# Substitutions in a nanobody against FtsE

The nanobody covers a largely helical surface of FtsE, a bacterial ATP-binding protein involved in cell division. Charged side chains lie here alongside a cluster of leucines, and the adjoining loops contribute small residues such as glycine, alanine and serine.

FtsE sequence: MIRLADIHKVYPARRGSPAHPALKGISLEVGKGEIFGIIGRSGAGKSTLLRCINLLETPSSGTVTVDGTDVTALARRDLPLFRRRLGMVFQHFNLLSSRTVYDNVALPLELAGAGKAEIARAIDPLLPLVGLEDKRDRYPAELSGGQKQRVGIARALASSPSVVLCDEVTSALDPETTRQILALLRDINARLGLTMVVITHEMKVVKALCDRVAVMDQGAIVEEGPVSSLFAAPRHETTRSLLADEFIDLPIREAVHA

Starting nanobody: ELQLVESGGGLVQAGGSLTVSCAASGSISDFRKMGWSRQAPGKERELVAEIRLIGLTWYADTVKGRFTISRDNAKNTLYLQMNSLKPEDTAMYYCAAQPDGDPPGRGYDYWGQGTQVTVSG

Predicted complex (target, then binder):
């Protein structure tokens, strides 16, 4: 479970730049085993919020609780150890081009000082899970965008995290590959009961993947709830605008078959 | 301090099945990993199965396809289901755990006293 209580983030004024209130009192809870969506337009504060959750940013005020631990109270030397409990999946993959698939997936365990045998035991079940068993010795340049994202997903799981944070993970992918990656993430959640937080600007991702969602606008949550409720009865203008973007080209009469 | 107690060992005929259990004295839900090792007379201890916090499992090649590791967090119990047993599986079977908070590279901090499995051929 992740709990954010009244999270504010203000970047202080610097040379030529005024103080910037990036987060304006964010409160939310993510249940264990839940896929929780965070949606909003560019500049809504999603990236800043994600960085507060993954412990790369310290909130200006408020508390972050991860898996029952108040991580905002941790000493700086303890943050890296706790950060290993969080897996990250990135839009642009962030793979090391000079390393194989196996070596990229193993990197979090190598950095943690895991031995060769422990790394092998951790990676052996991960490559089949993400459908990359036959690509173990390949390099990122030999992979499709979908295969690169599968490497990123396996890497995020390597340290047995409590939560996986997905940052726009399908935004650089074509529609068919997007569908495959969303299906994979859904399968992983179903099989492992893994808690996920999904950052996206697309309502179709929320609909396909998430149980509950929060809508962000200008550093604040403006609407939150079960995905089914939000789609059936959107209350805030931002939510309605995001939904309208998904249907900007009205379907022809025959395209609306269930 | 965490205690691990194995049970369910015994004598079984080749081709048979047996389940061994490991009861923990505390909650196992946050344990980074738990596993089963075995030691036959005159041989080194061998890790045969491991289950990690997120539920992913690993098996040694010598037991893959025949053994299944699982855990029941509500009962604080780890299981090893052993099918198609062979005389080579005869060993003392040890439960092991590494609680949450330890670095991945430390191995197992806690061990049980073991339960004997004997496969007659």
């Amino acid at each position: 479970m992740i709990r954010l209580a009244d999270i504010h983030k203000v970047y202080p004024a610097r040379r030529g730049s005024p103080a910037h209130p990036a987060l304006k009192g964010i409160s939310l809870e993510v249940g264990k085993g839940e896929i929780f969506g965070i949606i909003g337009r560019s500049g809504a504060g999603k990236s800043t919020l994600l960085r507060c959750i993954n412990l790369l940013e310290t909130p200006s005020s408020g508390t972050v609780t991860v898996d029952g631990t108040d991580v905002t109270a941790l000493a700086r030397r303890d943050l890296p150890l706790f950060r290993r409990r969080l897996g990250m999946v990135f839009q642009h993959f962030n793979l090391l081009s000079s390393r194989t698939v196996y070596d990229n997936v193993a990197l979090p365990l190598e950095l943690a000082g895991a031995g060769k045998a422990e790394i092998a035991r951790a990676i052996d079940p991960l490559l089949p899970l993400v459908g990359l068993e036959d690509k173990r010795d390949r390099y990122p340049a030999e992979l499709s965008g979908g295969q690169k994202q599968r490497v990123g997903i396996a890497r995020a799981l390597a340290s047995s995290p409590s939560v996986v944070l997905c940052d726009e993970v399908t935004s650089a992918l074509d529609p068919e590959t997007t569908r495959q990656i969303l299906a994979l993430l859904r399968d992983i959640n179903a099989r492992l009961g893994l808690t996920m937080v999904v950052i996206t600007h697309e309502m179709k991702v929320v609909k396909a993947l998430c149980d509950r969602v929060a809508v962000m606008d200008q550093g604040a949550i403006v609407e939150e709830g079960p995905v089914s409720s939000l789609f059936a009865a959107p209350r805030h203008e931002t939510t309605r605008s995001l939904l309208a973007d998904e249907f900007i080209d009205l379907p022809i009469r025959e395209a609306v078959h269930a | 301090e965490l205690q691990l107690v194995e049970s369910g060992g015994g004598l079984v005929q080749a081709g048979g099945s047996l389940t061994v259990s490991c009861a923990a004295s505390g909650s196992i839900s946050d344990f980074r990993k738990m596993g089963w090792s075995r030691q036959a007379p005159g041989k080194e201890r061998e890790l045969v199965a491991e289950i990690r916090l997120i539920g992913l499992t690993w098996y040694a090649d010598t037991v893959k396809g025949r053994f299944t590791i699982s855990r029941d967090n509500a009962k604080n119990t780890l299981y090893l289901q052993m099918n198609s047993l062979k005389p080579e599986d005869t060993a003392m079977y040890y439960c092991a755990a590494q609680p949450d908070g330890d670095p991945p590279g430390r191995g197992y901090d806690y061990w049980g006293q073991g339960t004997q499995v004997t496969v007659s051929g």

All structures are predicted, and the effect of each substitution is inferred from the modelled interface rather than measured. Residues are numbered sequentially along each chain, without an antibody scheme. Each mutant is built on and compared with the baseline, the best design up to that point.

1. I54W and G105E change two loops at once. I54, in CDR2, rests against FtsE L157, S160 and P161, while G105, in CDR3, only brushes the target's G113, A114, G115 and E118. Our model suggests that the pair severely hinders recognition of FtsE, so the starting design remains the baseline. The mutant cannot be placed reliably on the target. Tryptophan may be too large for the site, or glutamate may be repelled by E118, but the two effects cannot be separated.

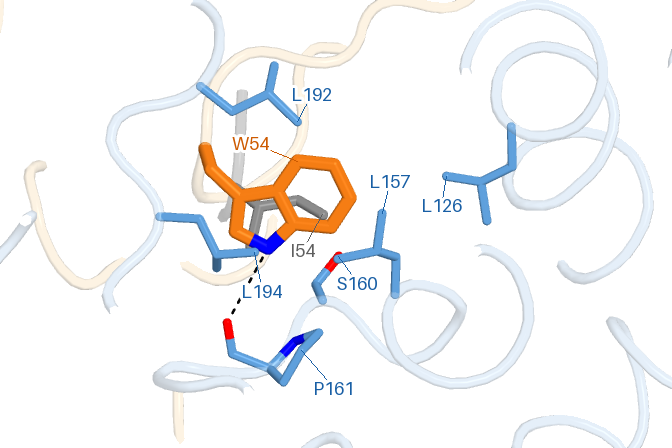
I54W beside FtsE L157, S160, P161 and L192, with the old side chain in gray, the new one in orange and target residues in blue. Throughout, dashed lines are the polar contacts of just the one model drawn; some don't hold up in repeat predictions, and the text doesn't count them.

2. R52N replaces a CDR2 arginine that forms a salt bridge with FtsE E118 and lies against A122. Grafting it onto the baseline improves the predicted grip on the target, and R52N is carried forward. N52 gives up the salt bridge and hydrogen-bonds to FtsE S160. A short, neutral side chain probably fits this space better, and it removes a positive charge from the neighbourhood of the target's R121.

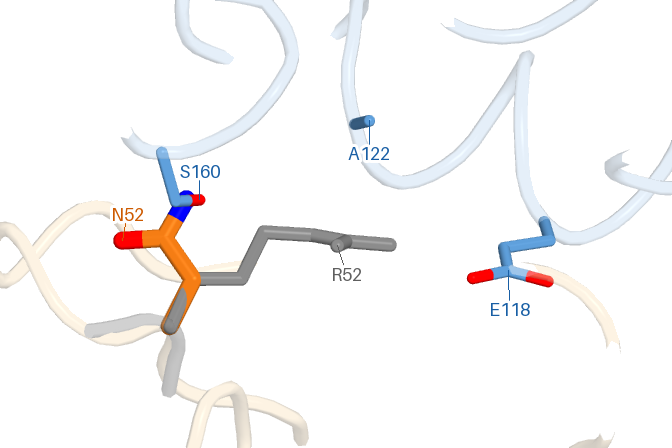
R52N with FtsE E118, A122 and S160.

3. L53A and D102L alter two lightly engaged residues: L53 in CDR2 grazes FtsE R85 and S160, and D102 in CDR3 has no consistent partner. Following these substitutions, predicted binding is enhanced, and both join the baseline. A53 only skims S160 and L102 still makes no lasting contact, although the nanobody's I54 regains its packing against FtsE P161. Trimming one side chain or neutralising the other may help the loops settle, but the contacts do not show which matters.

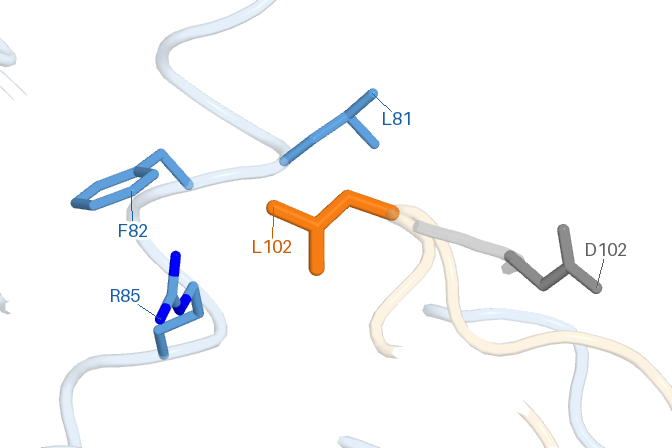
D102L near FtsE L81, F82 and R85, with the old binder laid onto the new pose.

4. R106K exchanges one positive side chain for another at a CDR3 position that just reaches FtsE E118. The nanobody with R106K is expected to bind about as avidly as the baseline, and the substitution is not kept. Lysine is as peripheral as arginine. A salt bridge appears between the nanobody's R32 and the target's E118, with no evident benefit.

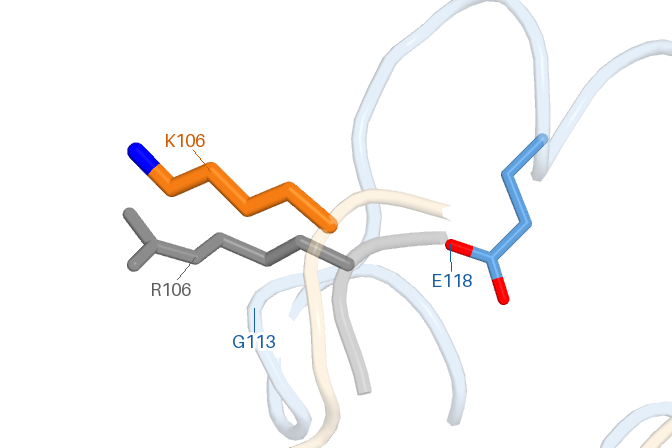
R106K with FtsE G113 and E118.

5. G105K puts a long, positive side chain on a CDR3 glycine that has only glancing contact with FtsE E118. Our model suggests that it has little effect on recognition, so glycine stays. Despite its complementary charge, K105 forms no salt bridge with E118 and probably points into solvent.

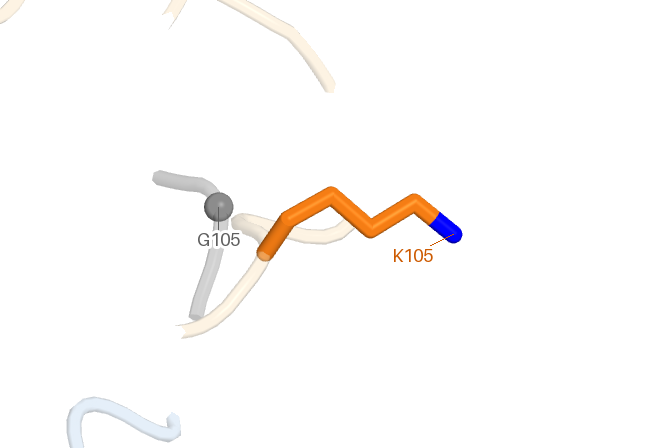
G105K, with no FtsE residue close enough to be drawn.

6. P104L replaces a CDR3 proline that sits against FtsE A112. Adding it to the baseline tightens the modelled grip, and this mutant becomes the new baseline. L104 keeps the A112 contact and also reaches the target's R84 and A114. Elsewhere in the nanobody, R32 forms a salt bridge with FtsE E118, and L102 makes a backbone hydrogen bond to FtsE R84. Leucine probably covers more of this alanine-rich patch, and losing the proline ring may let the loop adjust.

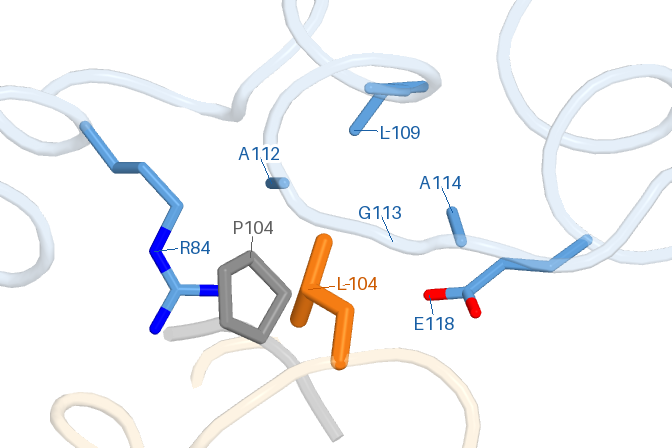
P104L among FtsE R84, L109, A112 and A114.

7. L104Q swaps that leucine, with its contacts to FtsE R84, A112 and A114, for a polar residue of similar size. Following L104Q, computed binding is reduced, so leucine is retained. Q104 packs only against A114. The nanobody loses its R32 salt bridge and L102 hydrogen bond, while G105 gains a backbone hydrogen bond to FtsE E118. The likely advantage of leucine is therefore its nonpolar surface as well as its reach.

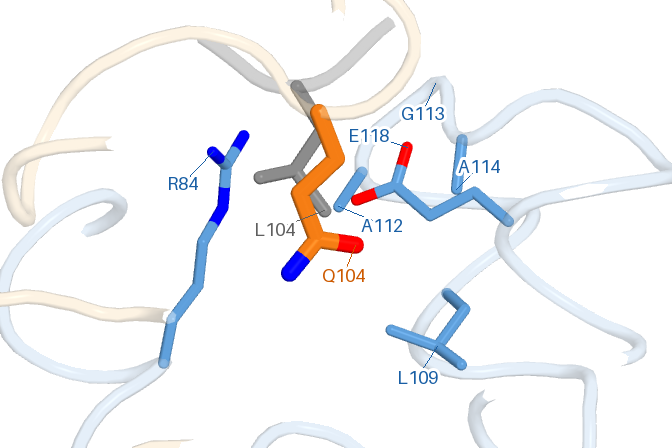
L104Q among FtsE R84, A112, A114 and E118.

8. K33R and W58Y are both conservative substitutions. K33, in CDR1, pairs with FtsE E118 and lies near the like-charged R121, while W58, in CDR2, lies across the target's R121 and D124. This mutant is predicted to bind less avidly than the baseline and is set aside. R33 keeps the salt bridge and adds packing against E118, but is still close to R121. Y58 touches R121 without reaching D124. The smaller ring is a plausible cause, though this pair alone cannot establish that.

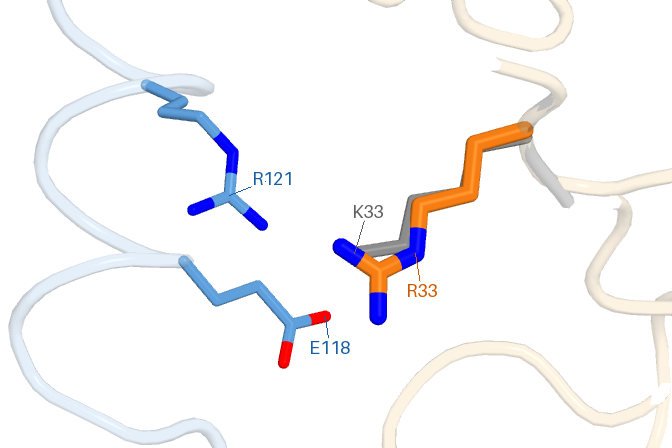
K33R with FtsE E118 and R121.

9. R32L removes the CDR1 arginine that now forms a salt bridge with FtsE E118. Our model suggests that recognition is essentially unaffected, and the baseline keeps R32. L32 makes only faint contact with the target's S159 and S160, and the nanobody's G105 picks up a backbone hydrogen bond to E118. The salt bridge appears dispensable, perhaps because K33 and G105 on the nanobody can satisfy that glutamate.

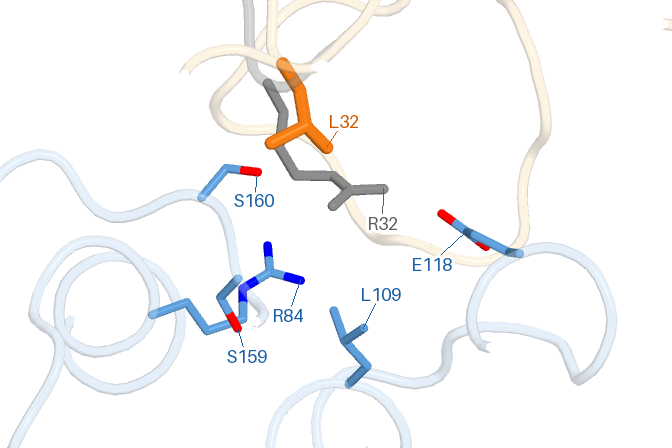
R32L with FtsE E118, S159 and S160.

10. I54L and L104W reshape two hydrophobic contacts, that of I54 with FtsE L157, S160 and P161, and that of L104 with FtsE R84, A112 and A114. Grafting both onto the baseline leaves its predicted grip about the same, and neither is adopted. On the target, L54 trades P161 for L192, while W104 trades R84 for L109 and E118. The nanobody's R32 salt bridge and L102 hydrogen bond give way to a G105 backbone bond to E118. The same rearrangement accompanies L104Q, which suggests that glutamine's cost comes mainly from poorer packing. Both sites seem to accept another hydrophobic residue, although a gain at one could mask a loss at the other.

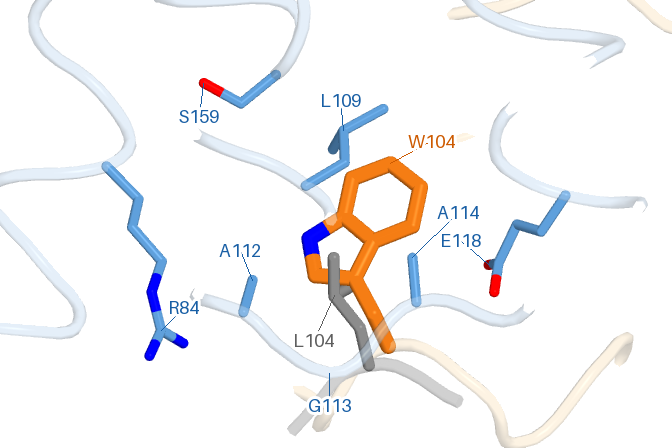
L104W among FtsE L109, A112, A114 and E118.

11. E50V and L102E remove a negative charge from CDR2 and add one to CDR3. E50 lies against FtsE R121 and forms a salt bridge with it, whereas L102 has its backbone hydrogen bond to FtsE R84. Following these substitutions, predicted binding is sharply reduced, and the baseline stands. The model finds no dependable pose. Valine cannot balance the charge on R121, and glutamate returns an acid to position 102, so either substitution could contribute.

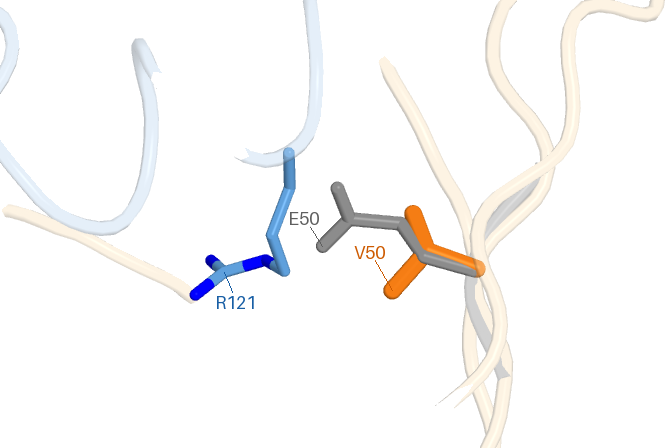
E50V beside FtsE R121, with the mutant laid onto the earlier design's pose.

12. W58Y now comes alone, replacing the indole that spans FtsE R121 and D124. The nanobody with W58Y is expected to bind less avidly than the baseline, so tryptophan stays. Tyrosine again keeps R121 and loses D124, which suggests that this stretch of helix needs the broader ring. That is enough to account for the result in mutant 8, and leaves K33R without clear evidence of harm.

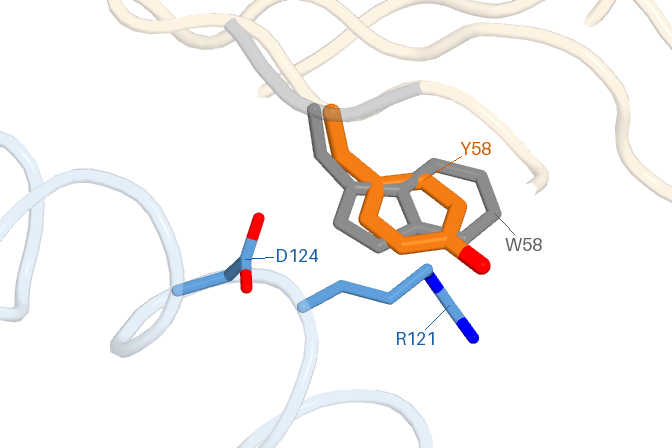
W58Y with FtsE R121 and D124.

13. E50A and P103Q replace the glutamate paired with FtsE R121 and a CDR3 proline that lightly touches FtsE L81 and R84. Our model suggests that together they greatly hinder recognition, and neither is kept. No trustworthy pose emerges from which to read contacts. Both mutants lacking E50 fare this way, which points to its salt bridge as an anchor. Each carries a second substitution, however, and P103 may help to shape CDR3.

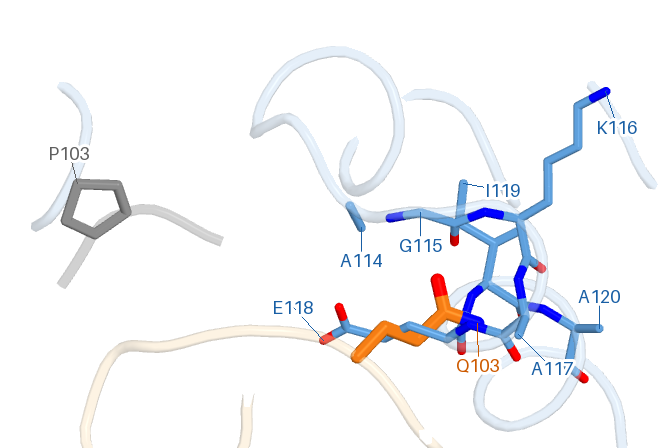
P103Q near FtsE A114 through A120, with the mutant laid onto the earlier design's pose.

14. N52F is combined with W58Y. In the baseline, N52 sits against FtsE S160 and hydrogen-bonds to it, and W58 covers the target's R121 and D124. Grafting the pair onto the baseline loosens its modelled grip considerably, and the mutant is dropped. F52 leaves S160 for FtsE R121 and A122, Y58 holds only R121, and the nanobody's I54 loses contact with FtsE L157. The loss exceeds that of W58Y alone, so phenylalanine probably adds a cost of its own. Like the original arginine, it is bulky and lies toward A122, consistent with a preference for a compact polar residue here.

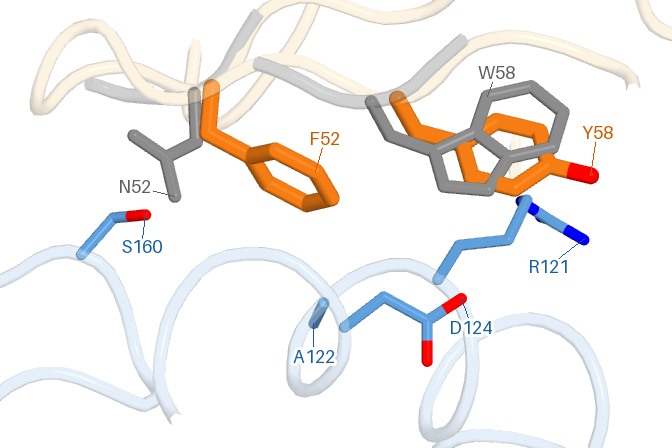
N52F and W58Y with FtsE R121, A122, D124 and S160.

15. W58Y and D100Y change the tryptophan over FtsE R121 and D124 and the CDR3 aspartate that forms a salt bridge with FtsE R85. Following these substitutions, computed binding is greatly reduced, and the baseline is unchanged. Y58 again lacks the D124 contact. Y100 lies against the target's R85 and S160 and hydrogen-bonds to the S160 backbone, but the charge pair is gone. The nanobody's L56 also comes away from FtsE L129 and L192, and its L104 from FtsE R84. Since W58Y alone costs less, D100Y probably adds to the damage, both by removing the charge and by displacing other contacts with its ring.

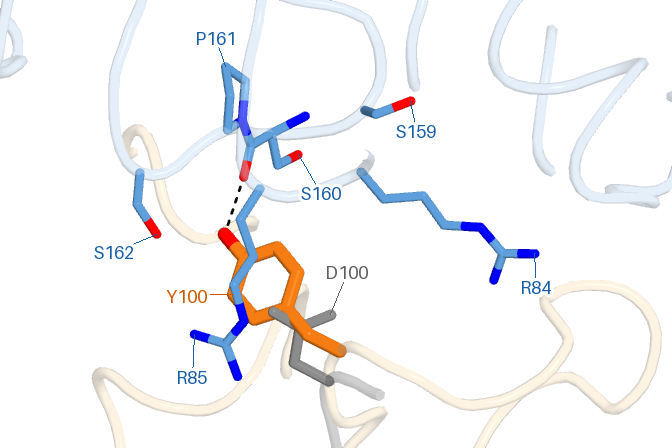
D100Y among FtsE R84, R85, S160 and P161.

The best design overall is mutant 6, which carries R52N, L53A, D102L and P104L. It is predicted to bind far better than the starting nanobody, and its interface is modelled with confidence.

Final nanobody: ELQLVESGGGLVQAGGSLTVSCAASGSISDFRKMGWSRQAPGKERELVAEINAIGLTWYADTVKGRFTISRDNAKNTLYLQMNSLKPEDTAMYYCAAQPDGLPLGRGYDYWGQGTQVTVSG

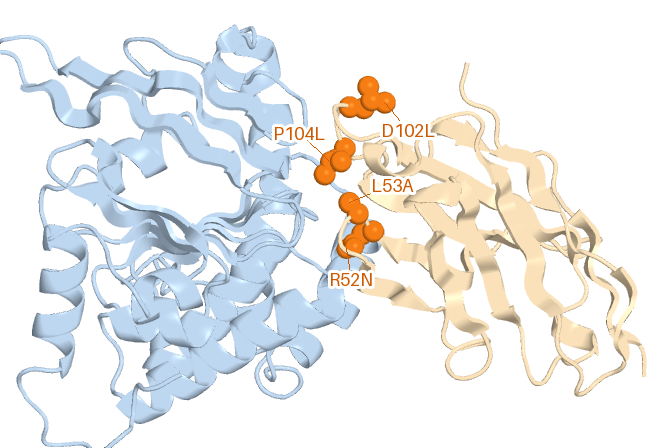
The final complex, with FtsE in pale blue, the nanobody in pale orange and the side chains introduced by R52N, L53A, D102L and P104L as orange spheres.

The predictions favour a binder that pairs with the charges on this surface while covering its nonpolar patches. CDR2 carries much of the interface. It does best with an acid at 50 facing FtsE R121, a small polar residue at 52 bonding to FtsE S160, and tryptophan at 58 across the target's R121 and D124. Aliphatic side chains at 54 and 56 cover the target's leucines, including L126, L129, L157 and L192, although position 56 is never varied. In CDR3, the model favours aspartate at 100 opposite FtsE R85 and a sizeable hydrophobic residue at 104 over FtsE A112 and A114. In CDR1, K33 supplies a positive partner for FtsE E118. The nanobody's A53 and L102 are supported as a pair, and its positions 32, 105 and 106 each tolerate the single substitution tried.

The predictions argue against bulk at 52, a smaller ring at 58 and a polar residue such as glutamine at 104. Mutants with paired substitutions also caution against removing the acids at 50 or 100 and, less certainly, against tryptophan at 54, losing the proline at 103, or placing acids at 102 or 105.